User: The target is a YlxR domain-containing protein from Micrococcales.

Target sequence: MSEAAPAGPVRMCVGCRGRDARSTLLRVVVIAREGSPSLVIDRARCLPGRGAWVHARVECVDLAVRRKAFGRALRATIGLDPAEVREQIVKLAVQEQLDTGAEGVGR

Starting antibody Fv, with heavy (HC) and light (LC) chains each numbered sequentially: VH: QVQLKESGPDLVQPSQTLSLTCTVSGFSLTSYTVHWVRQPPGKGLEWVGTLWSEGNTYYNSALKSRLSISRDTSKNQVFLKLSSLETEDTAMYYCTRNPSDDDDYTYFDYWGQGTSVTVSS VL: DIQMTQTTSSLSASLGDRVTFSCRASQDIFKDLNWYQQKPDGTVKLLIFYTDNLYSGVPSRFSGSGSGTDYSLTIANLEQEDFATYFCQQEMDYPFTFGSGTKLEIK

Modelled complex:
Amino acid sequence: MSEAAPAGPVRMCVGCRGRDARSTLLRVVVIAREGSPSLVIDRARCLPGRGAWVHARVECVDLAVRRKAFGRALRATIGLDPAEVREQIVKLAVQEQLDTGAEGVGR
Amino acid sequence: QVQLKESGPDLVQPSQTLSLTCTVSGFSLTSYTVHWVRQPPGKGLEWVGTLWSEGNTYYNSALKSRLSISRDTSKNQVFLKLSSLETEDTAMYYCTRNPSDDDDYTYFDYWGQGTSVTVSS
Amino acid sequence: DIQMTQTTSSLSASLGDRVTFSCRASQDIFKDLNWYQQKPDGTVKLLIFYTDNLYSGVPSRFSGSGSGTDYSLTIANLEQEDFATYFCQQEMDYPFTFGSGTKLEIK
Repeated sequence: MSEAAPAGPVRMCVGCRGRDARSTLLRVVVIAREGSPSLVIDRARCLPGRGAWVHARVECVDLAVRRKAFGRALRATIGLDPAEVREQIVKLAVQEQLDTGAEGVGR
Repeated sequence: QVQLKESGPDLVQPSQTLSLTCTVSGFSLTSYTVHWVRQPPGKGLEWVGTLWSEGNTYYNSALKSRLSISRDTSKNQVFLKLSSLETEDTAMYYCTRNPSDDDDYTYFDYWGQGTSVTVSS
Repeated sequence: DIQMTQTTSSLSASLGDRVTFSCRASQDIFKDLNWYQQKPDGTVKLLIFYTDNLYSGVPSRFSGSGSGTDYSLTIANLEQEDFATYFCQQEMDYPFTFGSGTKLEIK
């Protein structure tokens, strides 16, 4: 607990490899969809199984995709398509900028 | 103190099955994964395979049809079985530790001393 | 499979020298590159992970660098215990492949 004053569990972002409080990261899991594995964001943190963690930032998801980090971190035996997760992270990043106001807009 | 130690036969015949045991101490197999790596004489290192702590297995495709990796977490043991042995399977066999399975790194932070296996008629 | 090439099979150097080992990947590995030392008795130790992170307990005279396909390990102020064989290894994709090694010999 050297630097995490109020933070709960710490996780590593699979994109940038930065460590952060779990509460600030998105959980990504594999689910079965029509008999095939799919990557999804587990926003409620309620889905079973191993999770991978990523910042809700375009830069972090893009790095994770280029590094094939989701499959590796989730111990997947078959390739996983990250497109839906990326699209959702892009939408979340845009919404967060709008919600935080002028500073998000000007930068 | 983290330690890994390989054991098993040092001489086996072609077509037989190699059975090796890695006995670990200083960490839990429920929190850390063990890999198998081998080195043929005068050659480089070759990753053999992994049984991740969640039960998923990954094997080097060159060995996949002949390879089985399993464990007994209560005995602190990881097992390697390699069937239909060939003389090319002669190597030093190492077991190695992955950093905590809570991280997404895959590097080998602790190694056993290795055990030499010769496949010869 | 990702091939890891260490073109130089051996280097000769004297105590106190600086040496650099090279490693090339057959494709971009996004810094997922680790370095190991193997002593003549077969003992193997991790030195560097993720290109440039010094593993706990490894002397600061060891350093790593690189990106893309080209990576290097540098040892400053060579000491007697540094005369060994050095391997690179990629962790980007299965199978996790090693270079063939570069042996450092005393001059």

All structures and binding effects here are computed predictions, not measurements.

The first candidate combines HC E54->D and LC E91->S. These glutamates form salt bridges with target R50 and R17, respectively. What happens?

Reply: The pair is disfavored by the calculation, so the starting design remains the parent sequence. Both bridges disappear, as does the one from HC D103 to target R19. Aspartate may be too short here and serine has no charge, but their effects cannot be separated.

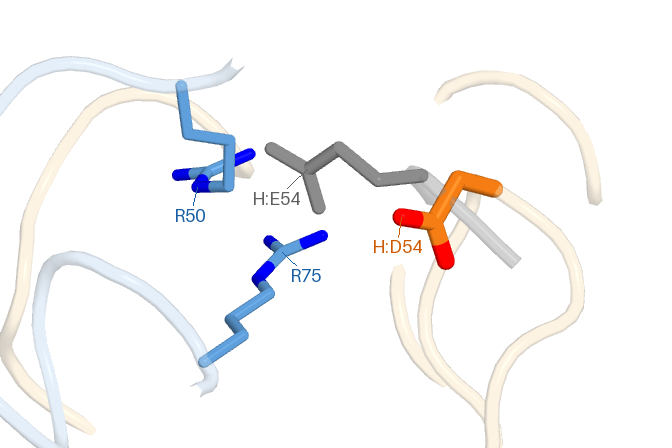
HC E54->D near target R50 and R75, with the old side chain gray, the new one orange and target residues blue. These views use one predicted model apiece and draw its polar contacts as dashes; the discussion ignores those that don't recur across predictions.

User: What about HC E54->G alone, replacing that same partner of target R50?

Reply: It is predicted to be very harmful, and no reliable binding arrangement emerges. Glycine removes the charge and may also loosen the CDR-H2 loop.

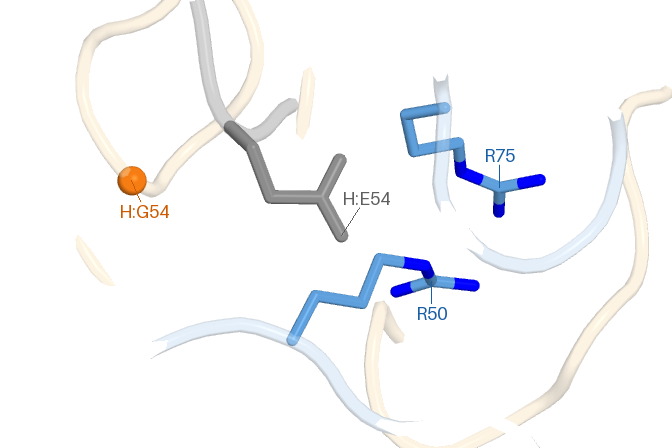
HC E54->G beside target R50 and R75.

User: Next are HC T57->L and LC Y50->G. The threonine grazes target T77, while the tyrosine rests against target R17.

Reply: The calculation strongly disfavors this candidate. Leucine still only grazes T77, glycine makes no lasting contact, and HC D104 loses its bridge to R17. The tyrosine ring may help position that arginine, though neither swap is tested alone.

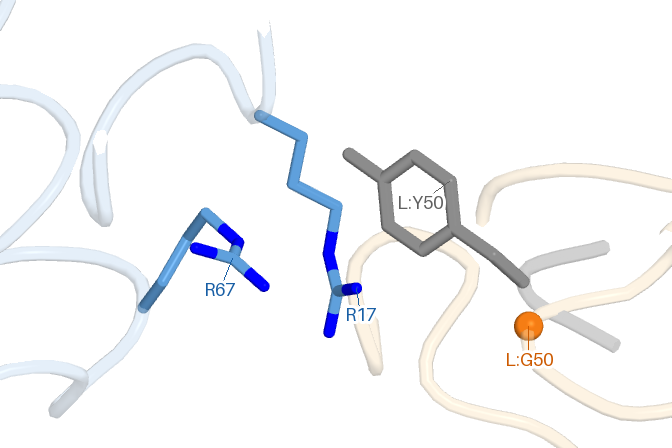
LC Y50->G with target R17 and R67.

User: LC M92 hydrogen-bonds to target R72 through its own backbone. How does LC M92->T fare?

Reply: It is predicted to be harmless but offers no gain, so it is not kept. The backbone bond survives, plausibly because it needs no particular side chain, although the bridges from HC D104 to target R17 and LC D32 to target R72 drop out.

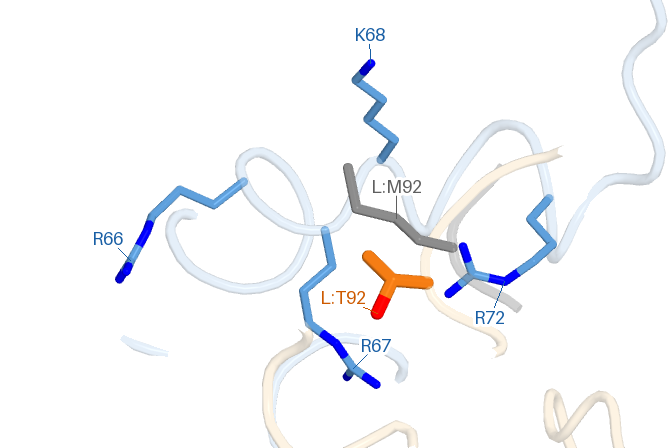
LC M92->T among target R66, R67, K68 and R72.

User: And HC N56->G with LC D32->V? The asparagine hydrogen-bonds to the backbone of target R75, and the aspartate pairs with target R17, R67 and R72.

Reply: Together they are strongly disfavored, and the complex cannot be modelled with confidence. Placing a nonpolar valine among three arginines is a likely cause, though the glycine may contribute.

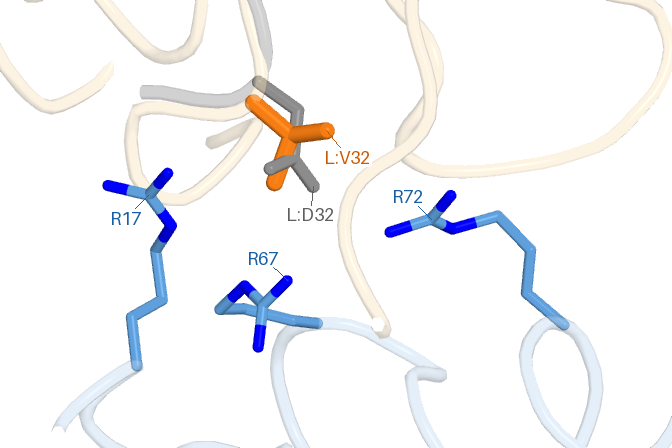
LC D32->V facing target R17, R67 and R72.

User: Consider HC S53->E with LC E91->Y. The serine has no consistent target contact, and the glutamate bridges to target R17.

Reply: This candidate is favored by the calculation and becomes the parent sequence. HC E53 bridges to target R50 and R75, while LC Y91 hydrogen-bonds to R17. HC D102 gains a bridge to target R11, and HC D101 loses its bridge to R75. An added acid between two arginines plausibly helps, but the credit belongs to the pair.

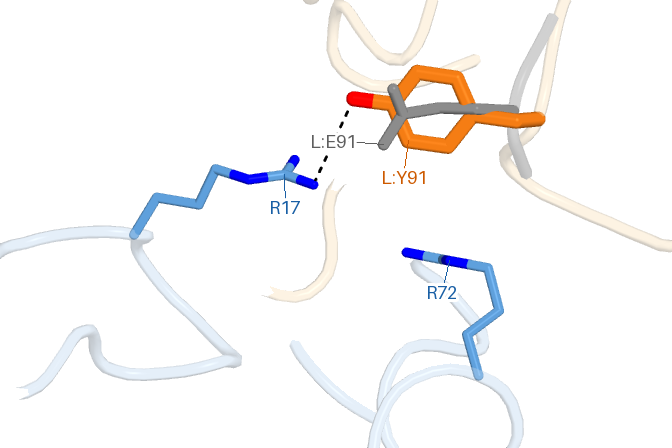
LC E91->Y near target R17 and R72.

User: From there, what do HC E54->T and HC Y105->A do? The glutamate pairs with target R50, and the tyrosine lies against target M12 and R17.

Reply: The prediction is essentially unchanged, and neither swap is kept. Threonine leans on target R75, alanine only brushes R17, and HC D103 picks up R50. With HC E53 now present, the acid at 54 may be more dispensable than before.

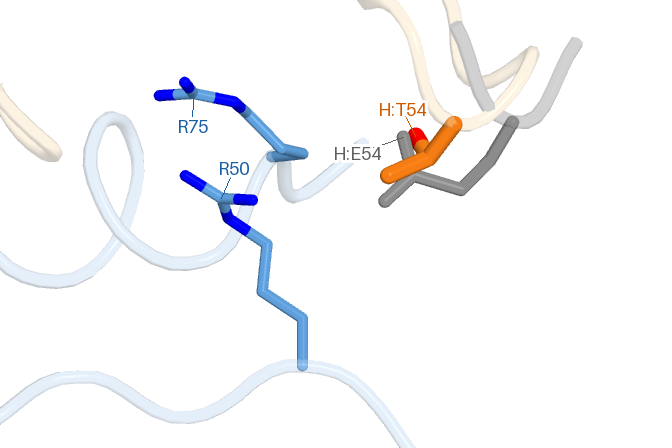
HC E54->T alongside target R50 and R75.

User: HC D103 touches target M12 and forms a salt bridge with target R19. What about HC D103->W?

Reply: The calculation is indifferent, so the parent sequence stays. Tryptophan settles against target R11 instead, which may offset the lost contacts.

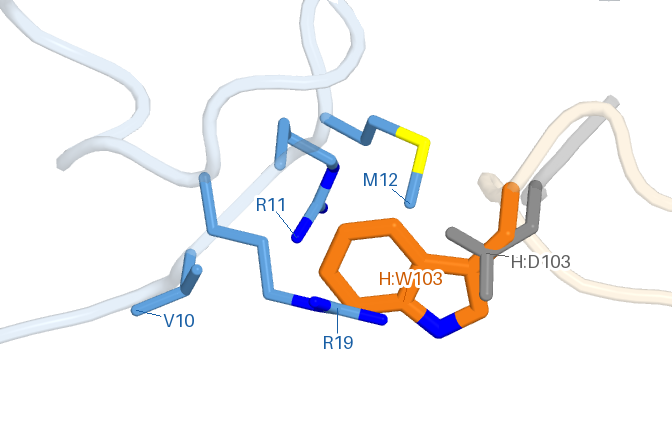
HC D103->W with target V10, R11, M12 and R19.

User: Next come HC D104->G and LC Y94->W. The aspartate now bridges to target R17, R67 and R72, and the tyrosine sits against R72.

Reply: These swaps are predicted to be harmful. Glycine offers only a backbone hydrogen bond to R17, while tryptophan covers target G71 and R72. The larger ring probably cannot make up for removing an acid from the arginine cluster.

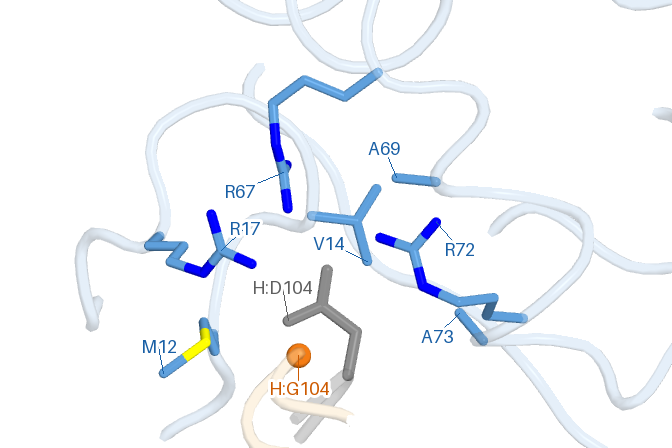
HC D104->G amid target residues including R17, R67 and R72.

User: LC D32 pairs with those same three arginines. Does LC D32->E matter?

Reply: Yes, the calculation disfavors it. Glutamate keeps target R67 and R72 but misses R17, and HC D104 loses its R17 bridge too. Since the charge is the same, the extra length presumably disturbs the local geometry.

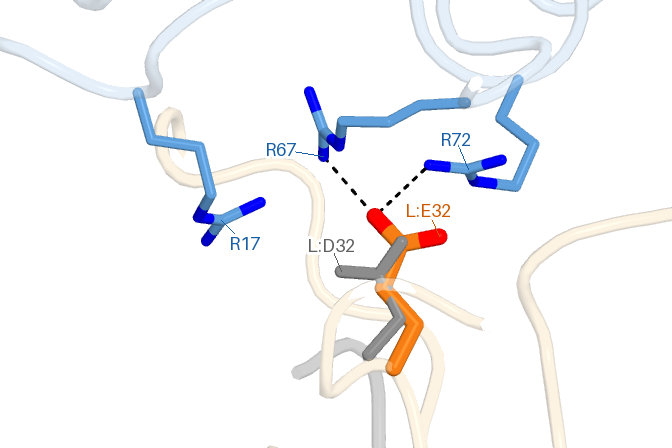
LC D32->E beside target R17, R67 and R72.

User: How about HC S100->R with LC F30->K? The serine skims target R50 and R75, while the phenylalanine lies across target L63, R66 and R67.

Reply: This candidate is predicted to be very harmful, with no dependable placement on the target. Both swaps put positive charge near arginines, so repulsion is a reasonable explanation, perhaps compounded by losing the ring.

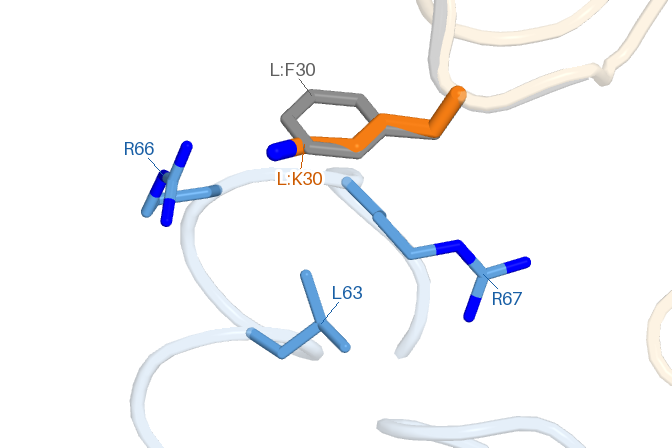
LC F30->K overlaid on the parent's pose, with target L63, R66 and R67.

User: And HC W52->G with LC F30->W? HC W52 rests on target R75 and T77, and LC F30 on target L63, R66 and R67.

Reply: The calculation strongly disfavors the pair and leaves the binding geometry uncertain. Glycine may strip away a supporting surface, or the new tryptophan may crowd the target helix, or both.

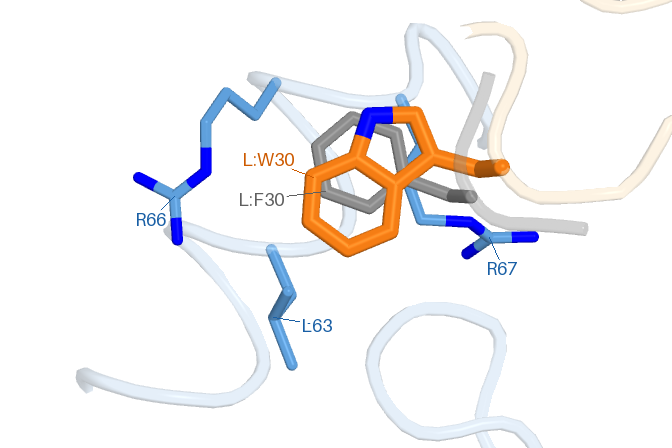
LC F30->W near target L63, R66 and R67.

User: Another candidate joins HC Y58->R to LC D32->E. The tyrosine contacts target T77, and the aspartate bridges to target R17, R67 and R72.

Reply: It is predicted to be helpful, and both swaps enter the parent sequence. HC R58 hydrogen-bonds to the backbone of target A76 and T77 and lies along T77 and I78. LC E32 again pairs only with R67 and R72, while HC Y105 gains a hydrogen bond to R17. Because LC D32->E alone is disfavored in the same background, the arginine appears to drive the gain, probably by reaching backbone carbonyls in the target loop.

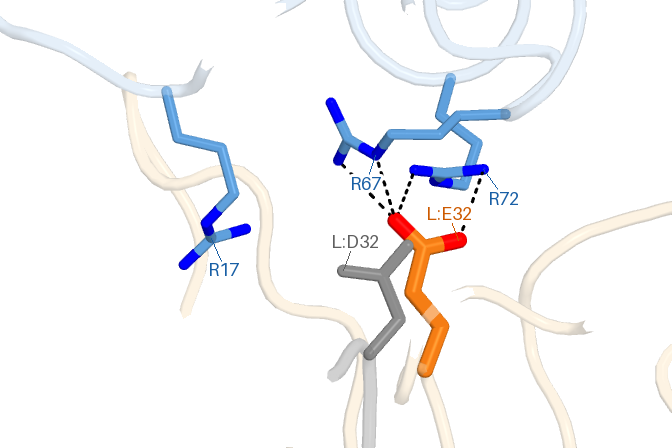
LC D32->E with target R17, R67 and R72.

User: What follows from HC S100->N and LC Y50->T? The serine only brushes target R75, and the tyrosine presses against target R17.

Reply: The combination is disfavored by the calculation. Asparagine gains a hydrogen bond to R75, but threonine hardly reaches R17. HC Y105 also loses its bond to R17, although LC E32 gains a bridge there. As with the earlier glycine at LC 50, losing the ring may be the main cost.

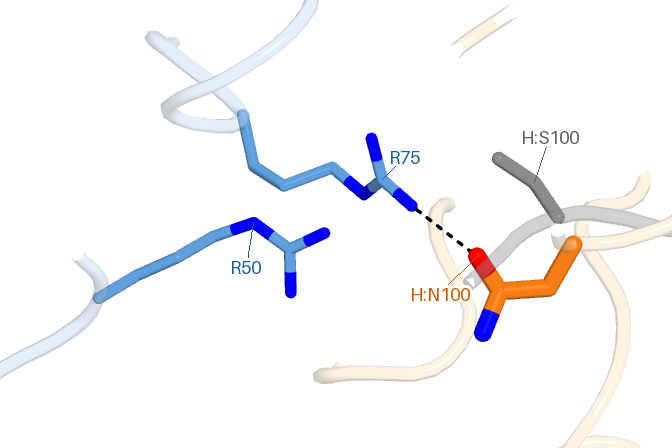
HC S100->N near target R50 and R75.

User: LC F30 still covers target L63, R66 and R67. How does LC F30->L do alone?

Reply: It is predicted to be harmful. Leucine touches both arginines but not L63, and HC Y105 loses its hydrogen bond to target R17. New bridges from LC D28 to target R66 and LC E32 to R17 apparently do not compensate, suggesting that phenylalanine's reach and flat face suit this helix.

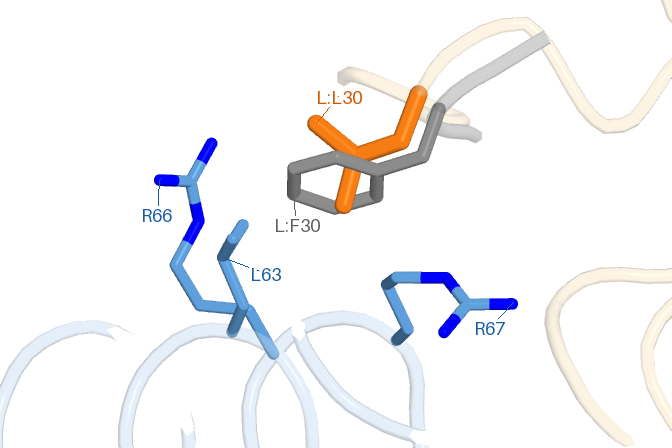
LC F30->L against target L63, R66 and R67.

User: What about HC W52->F with HC D104->E? The tryptophan contacts target R75 and A76; the aspartate touches target M12 and bridges to R17, R67 and R72.

Reply: They are predicted to be harmless, with no advantage, so the parent sequence stands. Phenylalanine retains R75, while glutamate touches target V14 and bridges only to R67. Preserving a ring and an acid may suffice, though the contacts do not explain why the lost bridges cost so little.

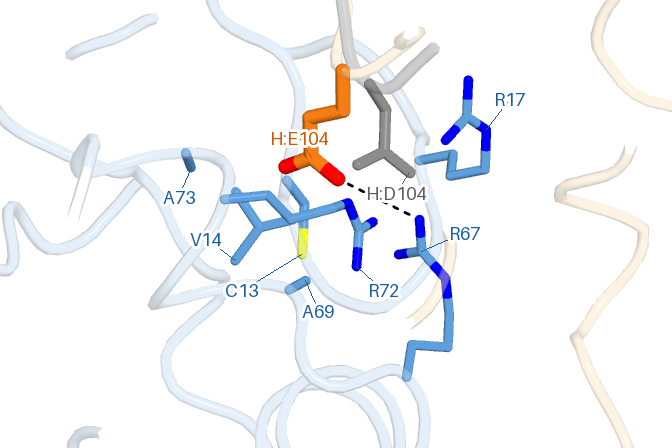
HC D104->E among target residues including V14, R17, R67 and R72.

User: LC M92 now leans on target R67 while keeping its backbone bond to target R72. What does LC M92->T do in this background?

Reply: Here it is favored by the calculation and carried forward. Threonine makes the same contacts, so they do not explain the gain. Its earlier neutral result suggests that the effect depends on the swaps adopted since.

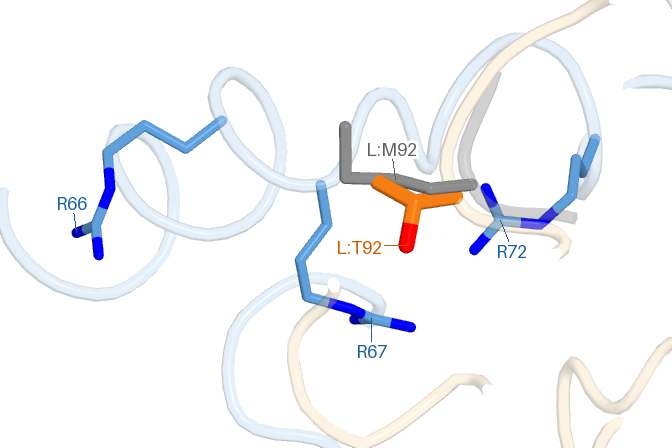
LC M92->T beside target R66, R67 and R72.

User: Which design comes out best overall?

Reply: The one carrying HC S53->E, HC Y58->R, LC D32->E, LC E91->Y and LC M92->T. The calculation strongly favors it over the start and models its interface with confidence.

Its sequence: VH: QVQLKESGPDLVQPSQTLSLTCTVSGFSLTSYTVHWVRQPPGKGLEWVGTLWEEGNTRYNSALKSRLSISRDTSKNQVFLKLSSLETEDTAMYYCTRNPSDDDDYTYFDYWGQGTSVTVSS VL: DIQMTQTTSSLSASLGDRVTFSCRASQDIFKELNWYQQKPDGTVKLLIFYTDNLYSGVPSRFSGSGSGTDYSLTIANLEQEDFATYFCQQYTDYPFTFGSGTKLEIK

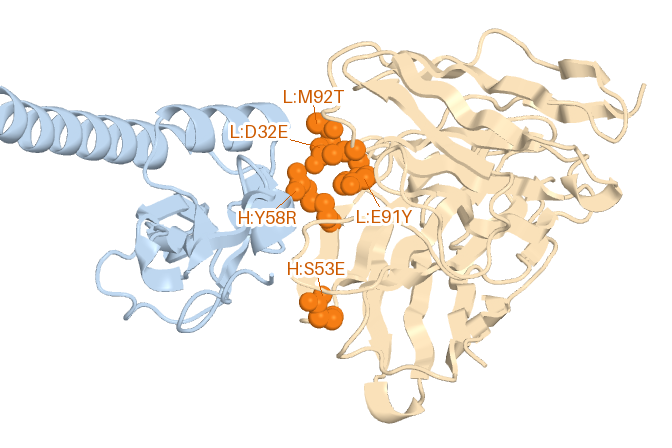
The whole final complex, with the target pale blue, the binder pale orange and side chains that differ from the start as orange spheres.

User: What does this target want from a binder?

Reply: The predictions favor well-placed acids facing its basic surface: HC E53 and E54 at target R50, with E53 also reaching R75, and HC D104 and LC E32 at the cluster of target R17, R67 and R72. Not every salt bridge is essential, since HC D103 and E54 can each be replaced once HC E53 and LC Y91 are present.

They also favor aromatic rings beside those charges, most clearly LC F30 on target L63, R66 and R67. Paired swaps suggest the same for LC Y50 on target R17 and for tryptophan or phenylalanine at HC 52 on target R75. Arginine at HC 58 suits the backbone of the target loop around A76, and threonine at LC 92 is preferred in the final background.

The predictions argue against trimming contact residues to glycine, removing acids from the arginine cluster, or aiming positive side chains at the target's arginines. Even a swap that preserves charge needs checking alongside its neighbours.